Antibody mutations against the addiction module toxin RelE

Target, RelE from unclassified Candidatus Omnitrophota (possibly one domain; its residues carry no prefix): MLNYYENFLVYKGAHYAVYFHAETKDSSIVNEYFERCDDVAQASLLFLVKTMADIGHIYNENKFRIEDRQNKIYCFKPREERFFCFFFTGKKIIITSAYTKKKQKLDRHELKKAIQIRREYSS

Starting antibody Fv (heavy chain H: and light chain L:, each numbered sequentially): VH: DVQLQESGPGLVKPSQSLSLTCSVTGYSNTYGYRDSWIRQFPGNKLEWMGYIRYSDRKDFNPSLKSRFSITRDTSKNQFFLKLNSVTTEDTATYYCTRHRLKGGIMEFWGQGTSVTVSS VL: DIQLTQTTSSLSASLGDRVTISCRASQDLGFAVNWYQQKPDGTVKLLIYYIGMLASGVPSRFTASGSGRDYSLAISNLEQEDIATYFCQQFEEDPKTFGGGTKLEIK

In silico complex, binder last:
């Protein structure tokens, strides 16, 4: 059951459906991360997710941008949180993992985690 | 769907403690609930009292912090309010709420229970 | 604490009308604004969250908008079931606070 993300729908819009990656049918590490976020951070992510799902793009790179062109890893940037994601088949976006930004530069260890998670969808 | 129901005494004497139970039924989600208490005073004013997170962390309205507590029993899918040293100004309708995934909202509400603090 | 003011405490309108309920904040809220409906029997439900997102099961005749300090809820094609009190709520900072409510009557 490698498609456990289907149990963790975040929002379905006109252009995309957005999901959290899940390790089991009942657990998602990034969903648990999101649930521990404060109210404004949660709301900020959901606002960006809704915009992407309904409109199909976010041009403001302070809110959403590509972070690894080789593996096509993107990032939602709500407040100080960073939620990595990628575009999947069937007009889906999978949010792989997240962390709280503590430095100005991208955390490359966290980016590697997102890349590794995406590879599970290609194998 | 998720349903919430408050229960407890409708009358409490000043200086005593108010205890209320919220019972939650419907589908269960294993993660991400924040469970809250809201009260509505005579005259319609609503006050957020605080919530308990999935991790047992608690956040309270500063005006209530020393008197107010939230606890839970996950095996019974219940959470509880305790408000110490009540006065007539604590007379209100008390609502319990639960939300998941959507920070900053009160997504599902109980029916409310009326509590009068009176001699 | 952030104060939310709903200057209209009560309004009356006819079936089929469009009404607008205002909410003004003591500071900028950004998108951190929600709206609730309280029926006469005391039951409360979420209507709109994060400025303008409809909660599940809420008809599209409910809309909301705003920015900065000024927010509004609009109800078009008023129906009998819309008799209720409407509250705005902020979560930009704790404690979460509510407006004083606007009671809608239909006649």

All structures and outcomes here were predicted by a model, and none was measured in the laboratory.

1. H:K102->L, in CDR-H3, left the predicted chance of binding about the same. Leucine lay against L46 as lysine had, while neighbouring H:L101 picked up V10. Either side chain could apparently supply the nonpolar surface needed in this pose. The starting design was retained.

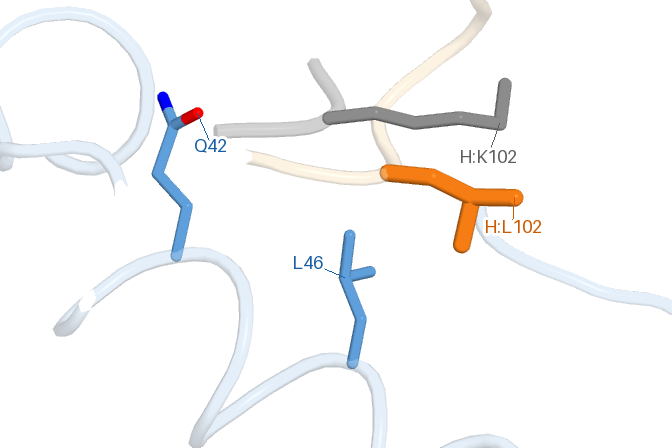
H:K102->L near Q42 and L46, with the old side chain gray, the new one orange and target residues blue. Throughout, dashed lines are the polar contacts of just the one model drawn; the text follows the consensus of the predictions, so the two can differ.

2. L:Y50->I together with L:M53->T, both in CDR-L2, was expected to hurt. The tyrosine had rested on A43 and the methionine on F47 and K50, all on a target helix. The shorter, branched replacements may have covered it poorly, but the model could not place this design reliably.

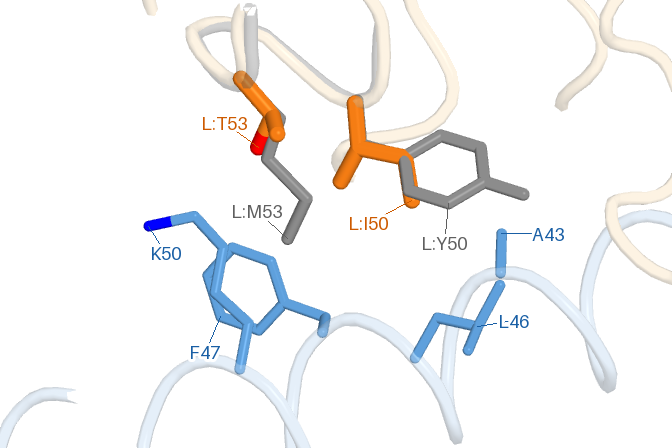
L:Y50->I and L:M53->T overlaid on the earlier pose, near A43, L46, F47 and K50.

3. L:M53->D alone made binding less likely, by the model, and left the pose uncertain. Aspartate might seem a natural partner for K50, but methionine's long nonpolar chain probably suited the ring of F47 better than a short, charged group.

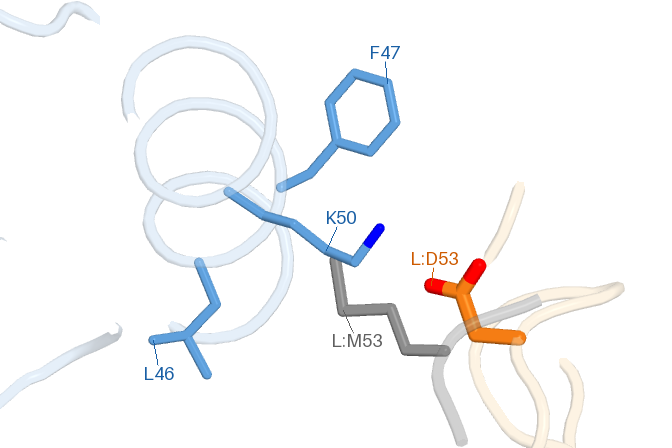
L:M53->D beside L46, F47 and K50.

4. H:R34->S, in CDR-H1, was expected to hurt binding. Arginine had formed a salt bridge with D39, and serine has neither the charge nor the reach to replace it. No dependable pose emerged, but the result suggested that this pairing mattered.

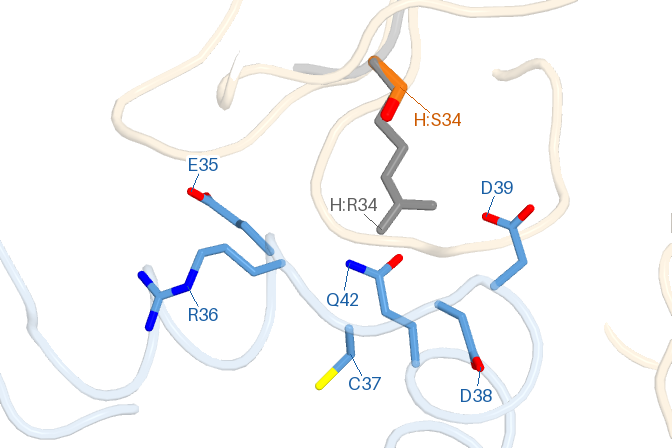
H:R34->S overlaid on the earlier pose, near D39 and Q42.

5. With H:Y31->N in CDR-H1 and L:Y50->L, the antibody was less likely to bind, by the model. H:Y31 had only grazed D26, N31 and E35, whereas L:Y50 had leaned on A43. Losing the latter ring was a plausible cause, although the paired mutations and an unresolved pose left that open.

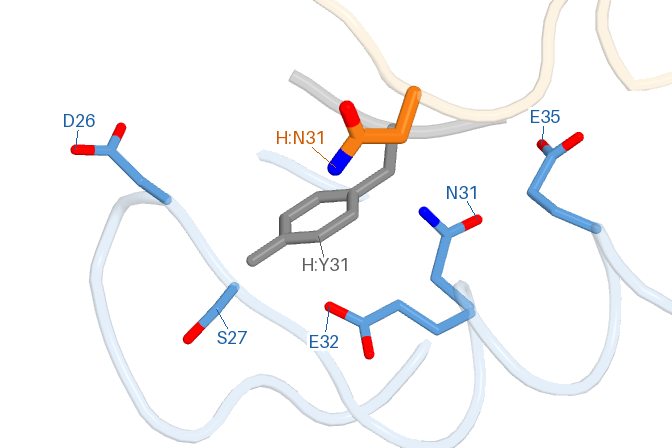
H:Y31->N near D26, N31 and E35.

6. L:F91->S, in CDR-L3, was expected to hurt greatly. The phenylalanine had covered D39, V40 and A43, and without it the model found no convincing arrangement. Small, polar serine presumably left this stretch of helix exposed.

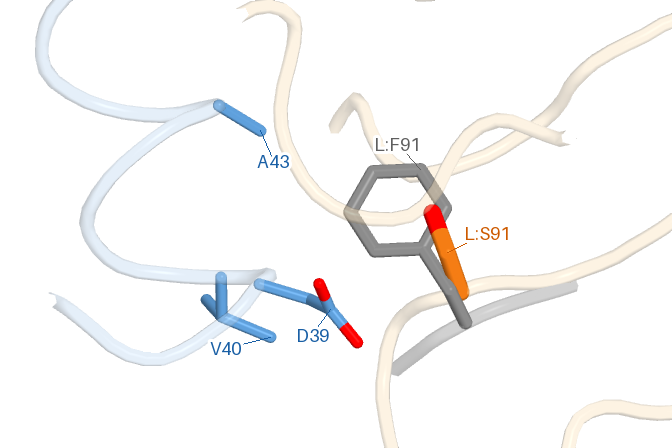
L:F91->S overlaid on the earlier pose, facing D39, V40 and A43.

7. Combining H:T30->H, H:Y31->I and H:R34->H in CDR-H1 made binding far less likely, by the model. H:T30 had made no lasting contact and H:Y31 only faint ones. The pose was uncertain and the causes inseparable, but histidine, shorter than arginine and mostly neutral, was probably a poor partner for D39.

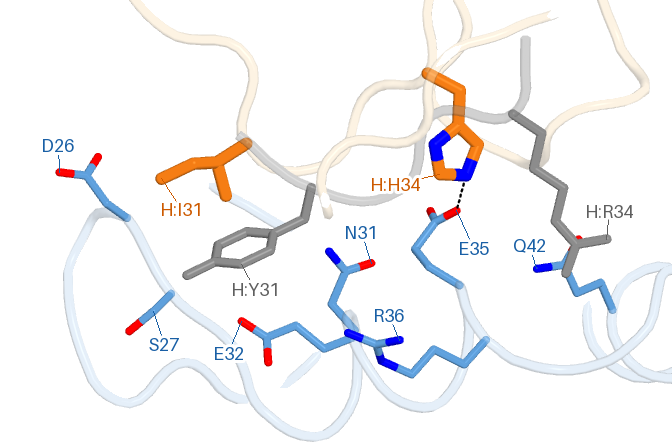
H:Y31->I and H:R34->H near N31, E35, R36 and Q42.

8. H:S55->E, in CDR-H2, was expected to help. Serine had made no consistent contact, whereas the longer, acidic glutamate formed a salt bridge with R36. H:Y54 also settled against R36, H:R53 hydrogen-bonded to its backbone, and H:Y51 rested against D39, suggesting that the new charge pair steadied the loop. This became the best design so far.

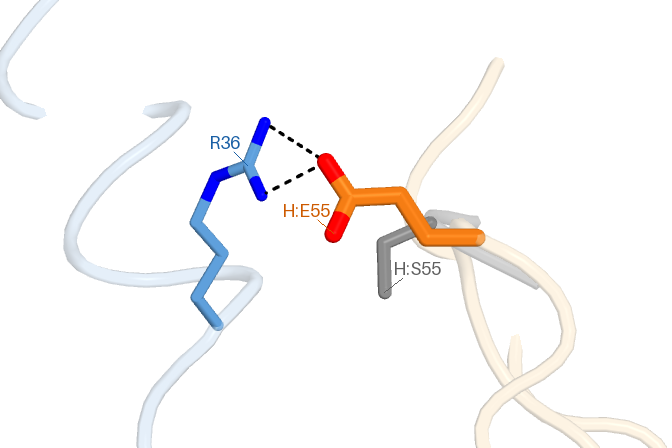
H:S55->E beside R36.

9. Adding H:R53->F in CDR-H2 and L:F31->Y in CDR-L1 was expected to hurt badly. H:R53 had hydrogen-bonded to the backbone of R36 and C37, which a phenylalanine side chain cannot do. L:F31 had lain on A43 and S44, where an added hydroxyl might also have interfered. The model offered no trustworthy pose to distinguish these explanations.

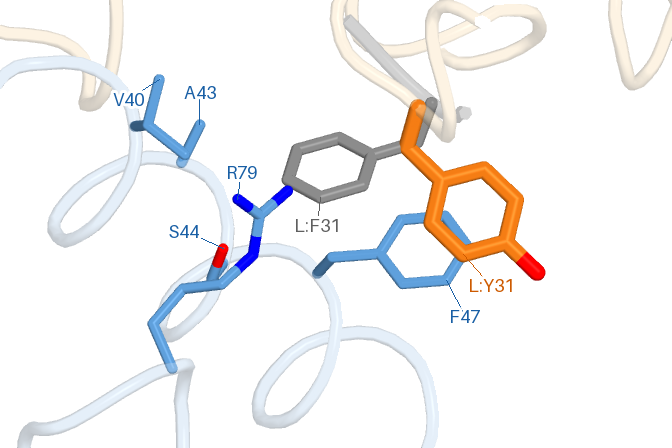
L:F31->Y overlaid on the earlier pose, near A43, S44 and F47.

10. The design with H:Y51->L and H:Y54->F in CDR-H2, plus L:F31->R, was far more likely to bind, by the model. The pose shifted. H:Y51 had hydrogen-bonded to D39 and H:Y54 had touched E35 and R36, but neither replacement kept a stable contact. L:R31 lay against F47, whose ring can suit an arginine side chain, in place of the old contacts with A43 and S44. H:R57 took over from H:R53 at the R36 backbone, H:R34 released the E35 backbone, and H:L101 moved from F34 to Q42 and L46. The gain may have come from this overall reseating, and no single mutation could be credited. All three were carried forward in the best design so far.

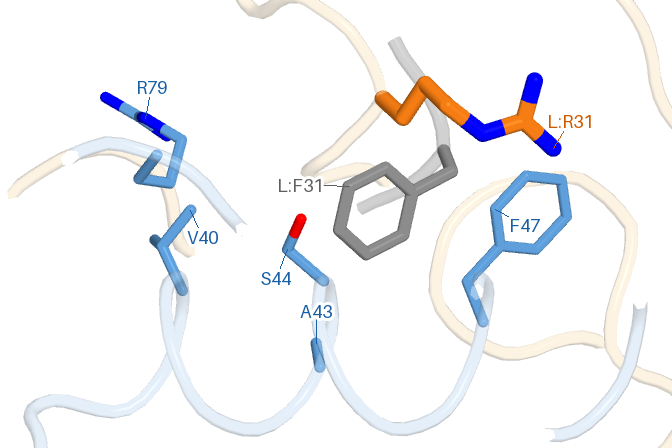
L:F31->R near A43, S44 and F47.

11. L:Y49->R in the framework, with L:F91->S and L:E92->Y in CDR-L3, was expected to hurt severely. The mutations removed the rings covering A43 and its neighbours, along with the acid that had paired with R79. No reliable pose remained. Serine at L:91 had already been costly alone, so the other mutations could not be judged.

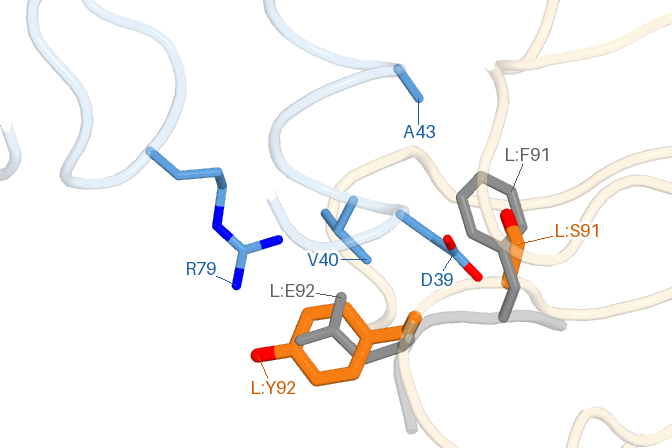
L:F91->S and L:E92->Y overlaid on the earlier pose, near D39, V40, A43 and R79.

12. Binding became much less likely, by the model, with H:K102->L, L:R31->W and L:Y49->S together. In the shifted pose, H:K102 had touched F20 and F34, hydrogen-bonded to N31 and paired with E35. L:R31 had met F47, and L:Y49 had covered A43. Bulky tryptophan or undersized serine could have spoiled the light chain's fit, but the complex was too uncertain to assign a cause.

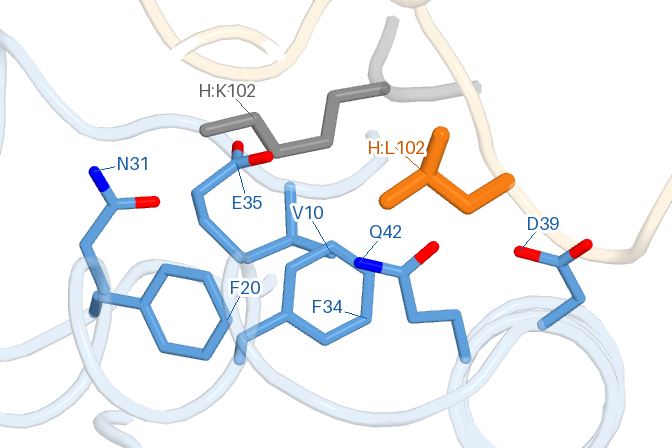
H:K102->L overlaid on the earlier pose, near F20, N31, F34 and E35.

13. H:L101->Y, in CDR-H3, was expected to hurt a great deal. Leucine had fitted against Q42 and L46, but tyrosine lay on F34 and E35 instead. H:R34 regained its hydrogen bond to the E35 backbone, while H:Y31 and H:K102 lost theirs to N31, and H:R57 let go of the R36 backbone. The ring was probably too large for leucine's place and disturbed the surrounding loops.

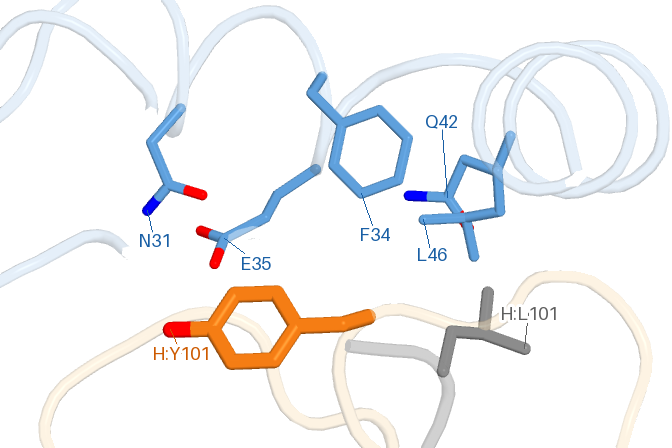
H:L101->Y among F34, E35, Q42 and L46.

14. Pairing H:R34->K with H:K102->L made the antibody more likely to bind, by the model. Lysine at H:34 preserved the salt bridge with D39 and the hydrogen bond to Q42. H:L102 gave up the polar links to N31 and E35 but added V10 to its contacts with F20 and F34, and H:Y31 also lost its bond to N31. Leucine plausibly suited this hydrophobic patch, which H:102 had not contacted in design 1, although its share of the gain was not isolated. Both mutations entered the best design so far.

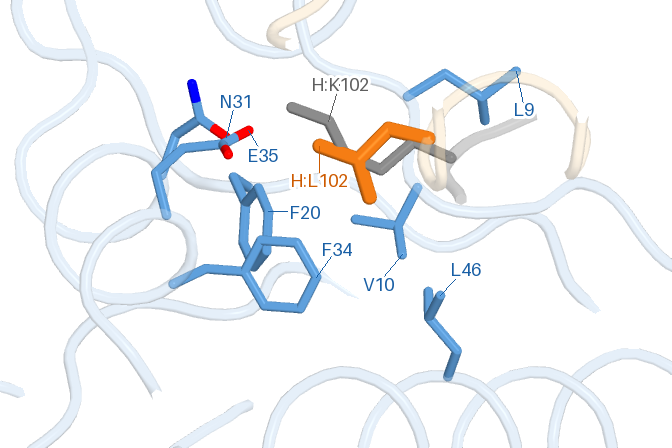
H:K102->L against V10, F20 and F34.

15. H:K34->Y with L:R31->F was expected to hurt sharply, and the model could not settle on a pose. Tyrosine removed a positive charge from D39, as serine and histidine had before, which seemed the likelier cause. Phenylalanine had been tolerated at L:31 in the starting pose, but whether it could replace arginine against F47 remained unclear.

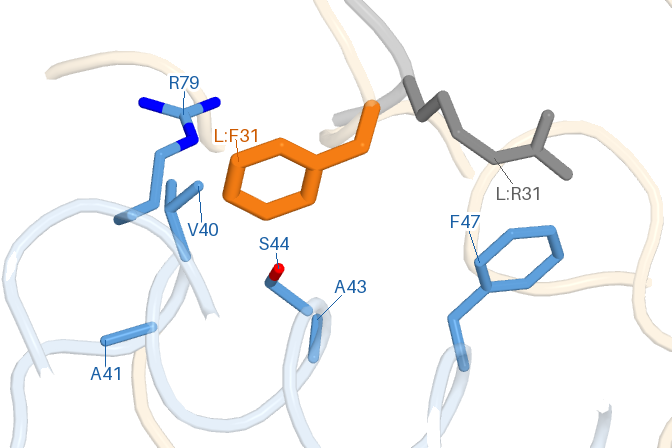
L:R31->F overlaid on the earlier pose, near A43, S44 and F47.

16. The design carrying H:Y31->L and L:Y49->D was far less likely to bind, by the model. H:Y31 had just brushed L9, and its replacement met F8, while L:D49 failed to keep the tyrosine's contact with A43. The pose moved: L:I51 reached K50, but H:L101 left Q42 and H:L102 left V10 and F20. A charge beside nonpolar A43 may have unseated the antibody, though the heavy-chain mutation could also have contributed.

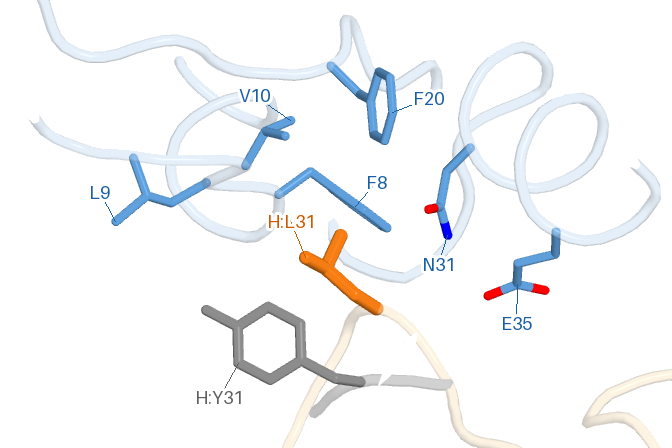
H:Y31->L near F8, L9 and V10.

Design 14 was the best overall, with a confidently modelled interface and a far greater predicted chance of binding than the start. It carried H:R34->K, H:Y51->L, H:Y54->F, H:S55->E, H:K102->L and L:F31->R.

Final sequence: VH: DVQLQESGPGLVKPSQSLSLTCSVTGYSNTYGYKDSWIRQFPGNKLEWMGLIRFEDRKDFNPSLKSRFSITRDTSKNQFFLKLNSVTTEDTATYYCTRHRLLGGIMEFWGQGTSVTVSS VL: DIQLTQTTSSLSASLGDRVTISCRASQDLGRAVNWYQQKPDGTVKLLIYYIGMLASGVPSRFTASGSGRDYSLAISNLEQEDIATYFCQQFEEDPKTFGGGTKLEIK

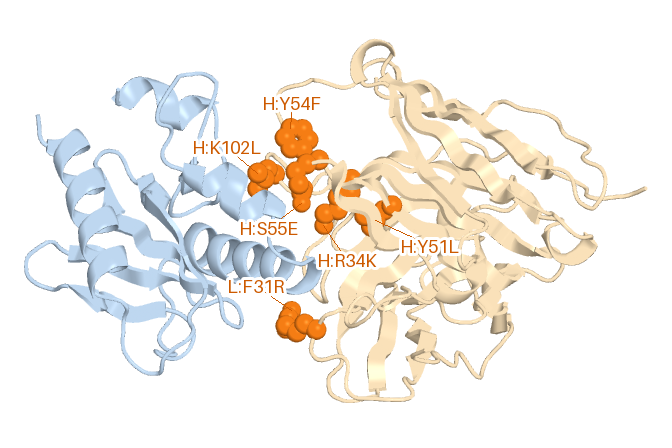
The final complex, with the target pale blue, the antibody pale orange and the mutated side chains as orange spheres.

The predictions favored positive charge around D39, supplied by H:K34, H:R53 and L:K96, despite the like charge of L:D94 nearby. At H:34, only lysine or arginine fared well. Acidic residues suited the target's arginines: L:E92 paired with R79, and H:E55 helped beside R36, although its salt bridge had become a packing contact by the final design. H:R57 held the R36 backbone.

Along the helix from V40 to K50, the model preferred broad, largely nonpolar coverage from aromatic L:F91, L:Y49 and L:Y50 and the long chain of L:M53, with L:R31 against F47. In CDR-H3 it favored leucines, H:L101 on Q42 and L46 and H:L102 on V10, F20 and F34. The clearest mutations to avoid, each predicted to hurt on its own, were serine at H:34 or L:91, aspartate at L:53 and tyrosine at H:101. Replacing L:Y49 or L:Y50 was also disfavored, though only ever tried alongside other mutations.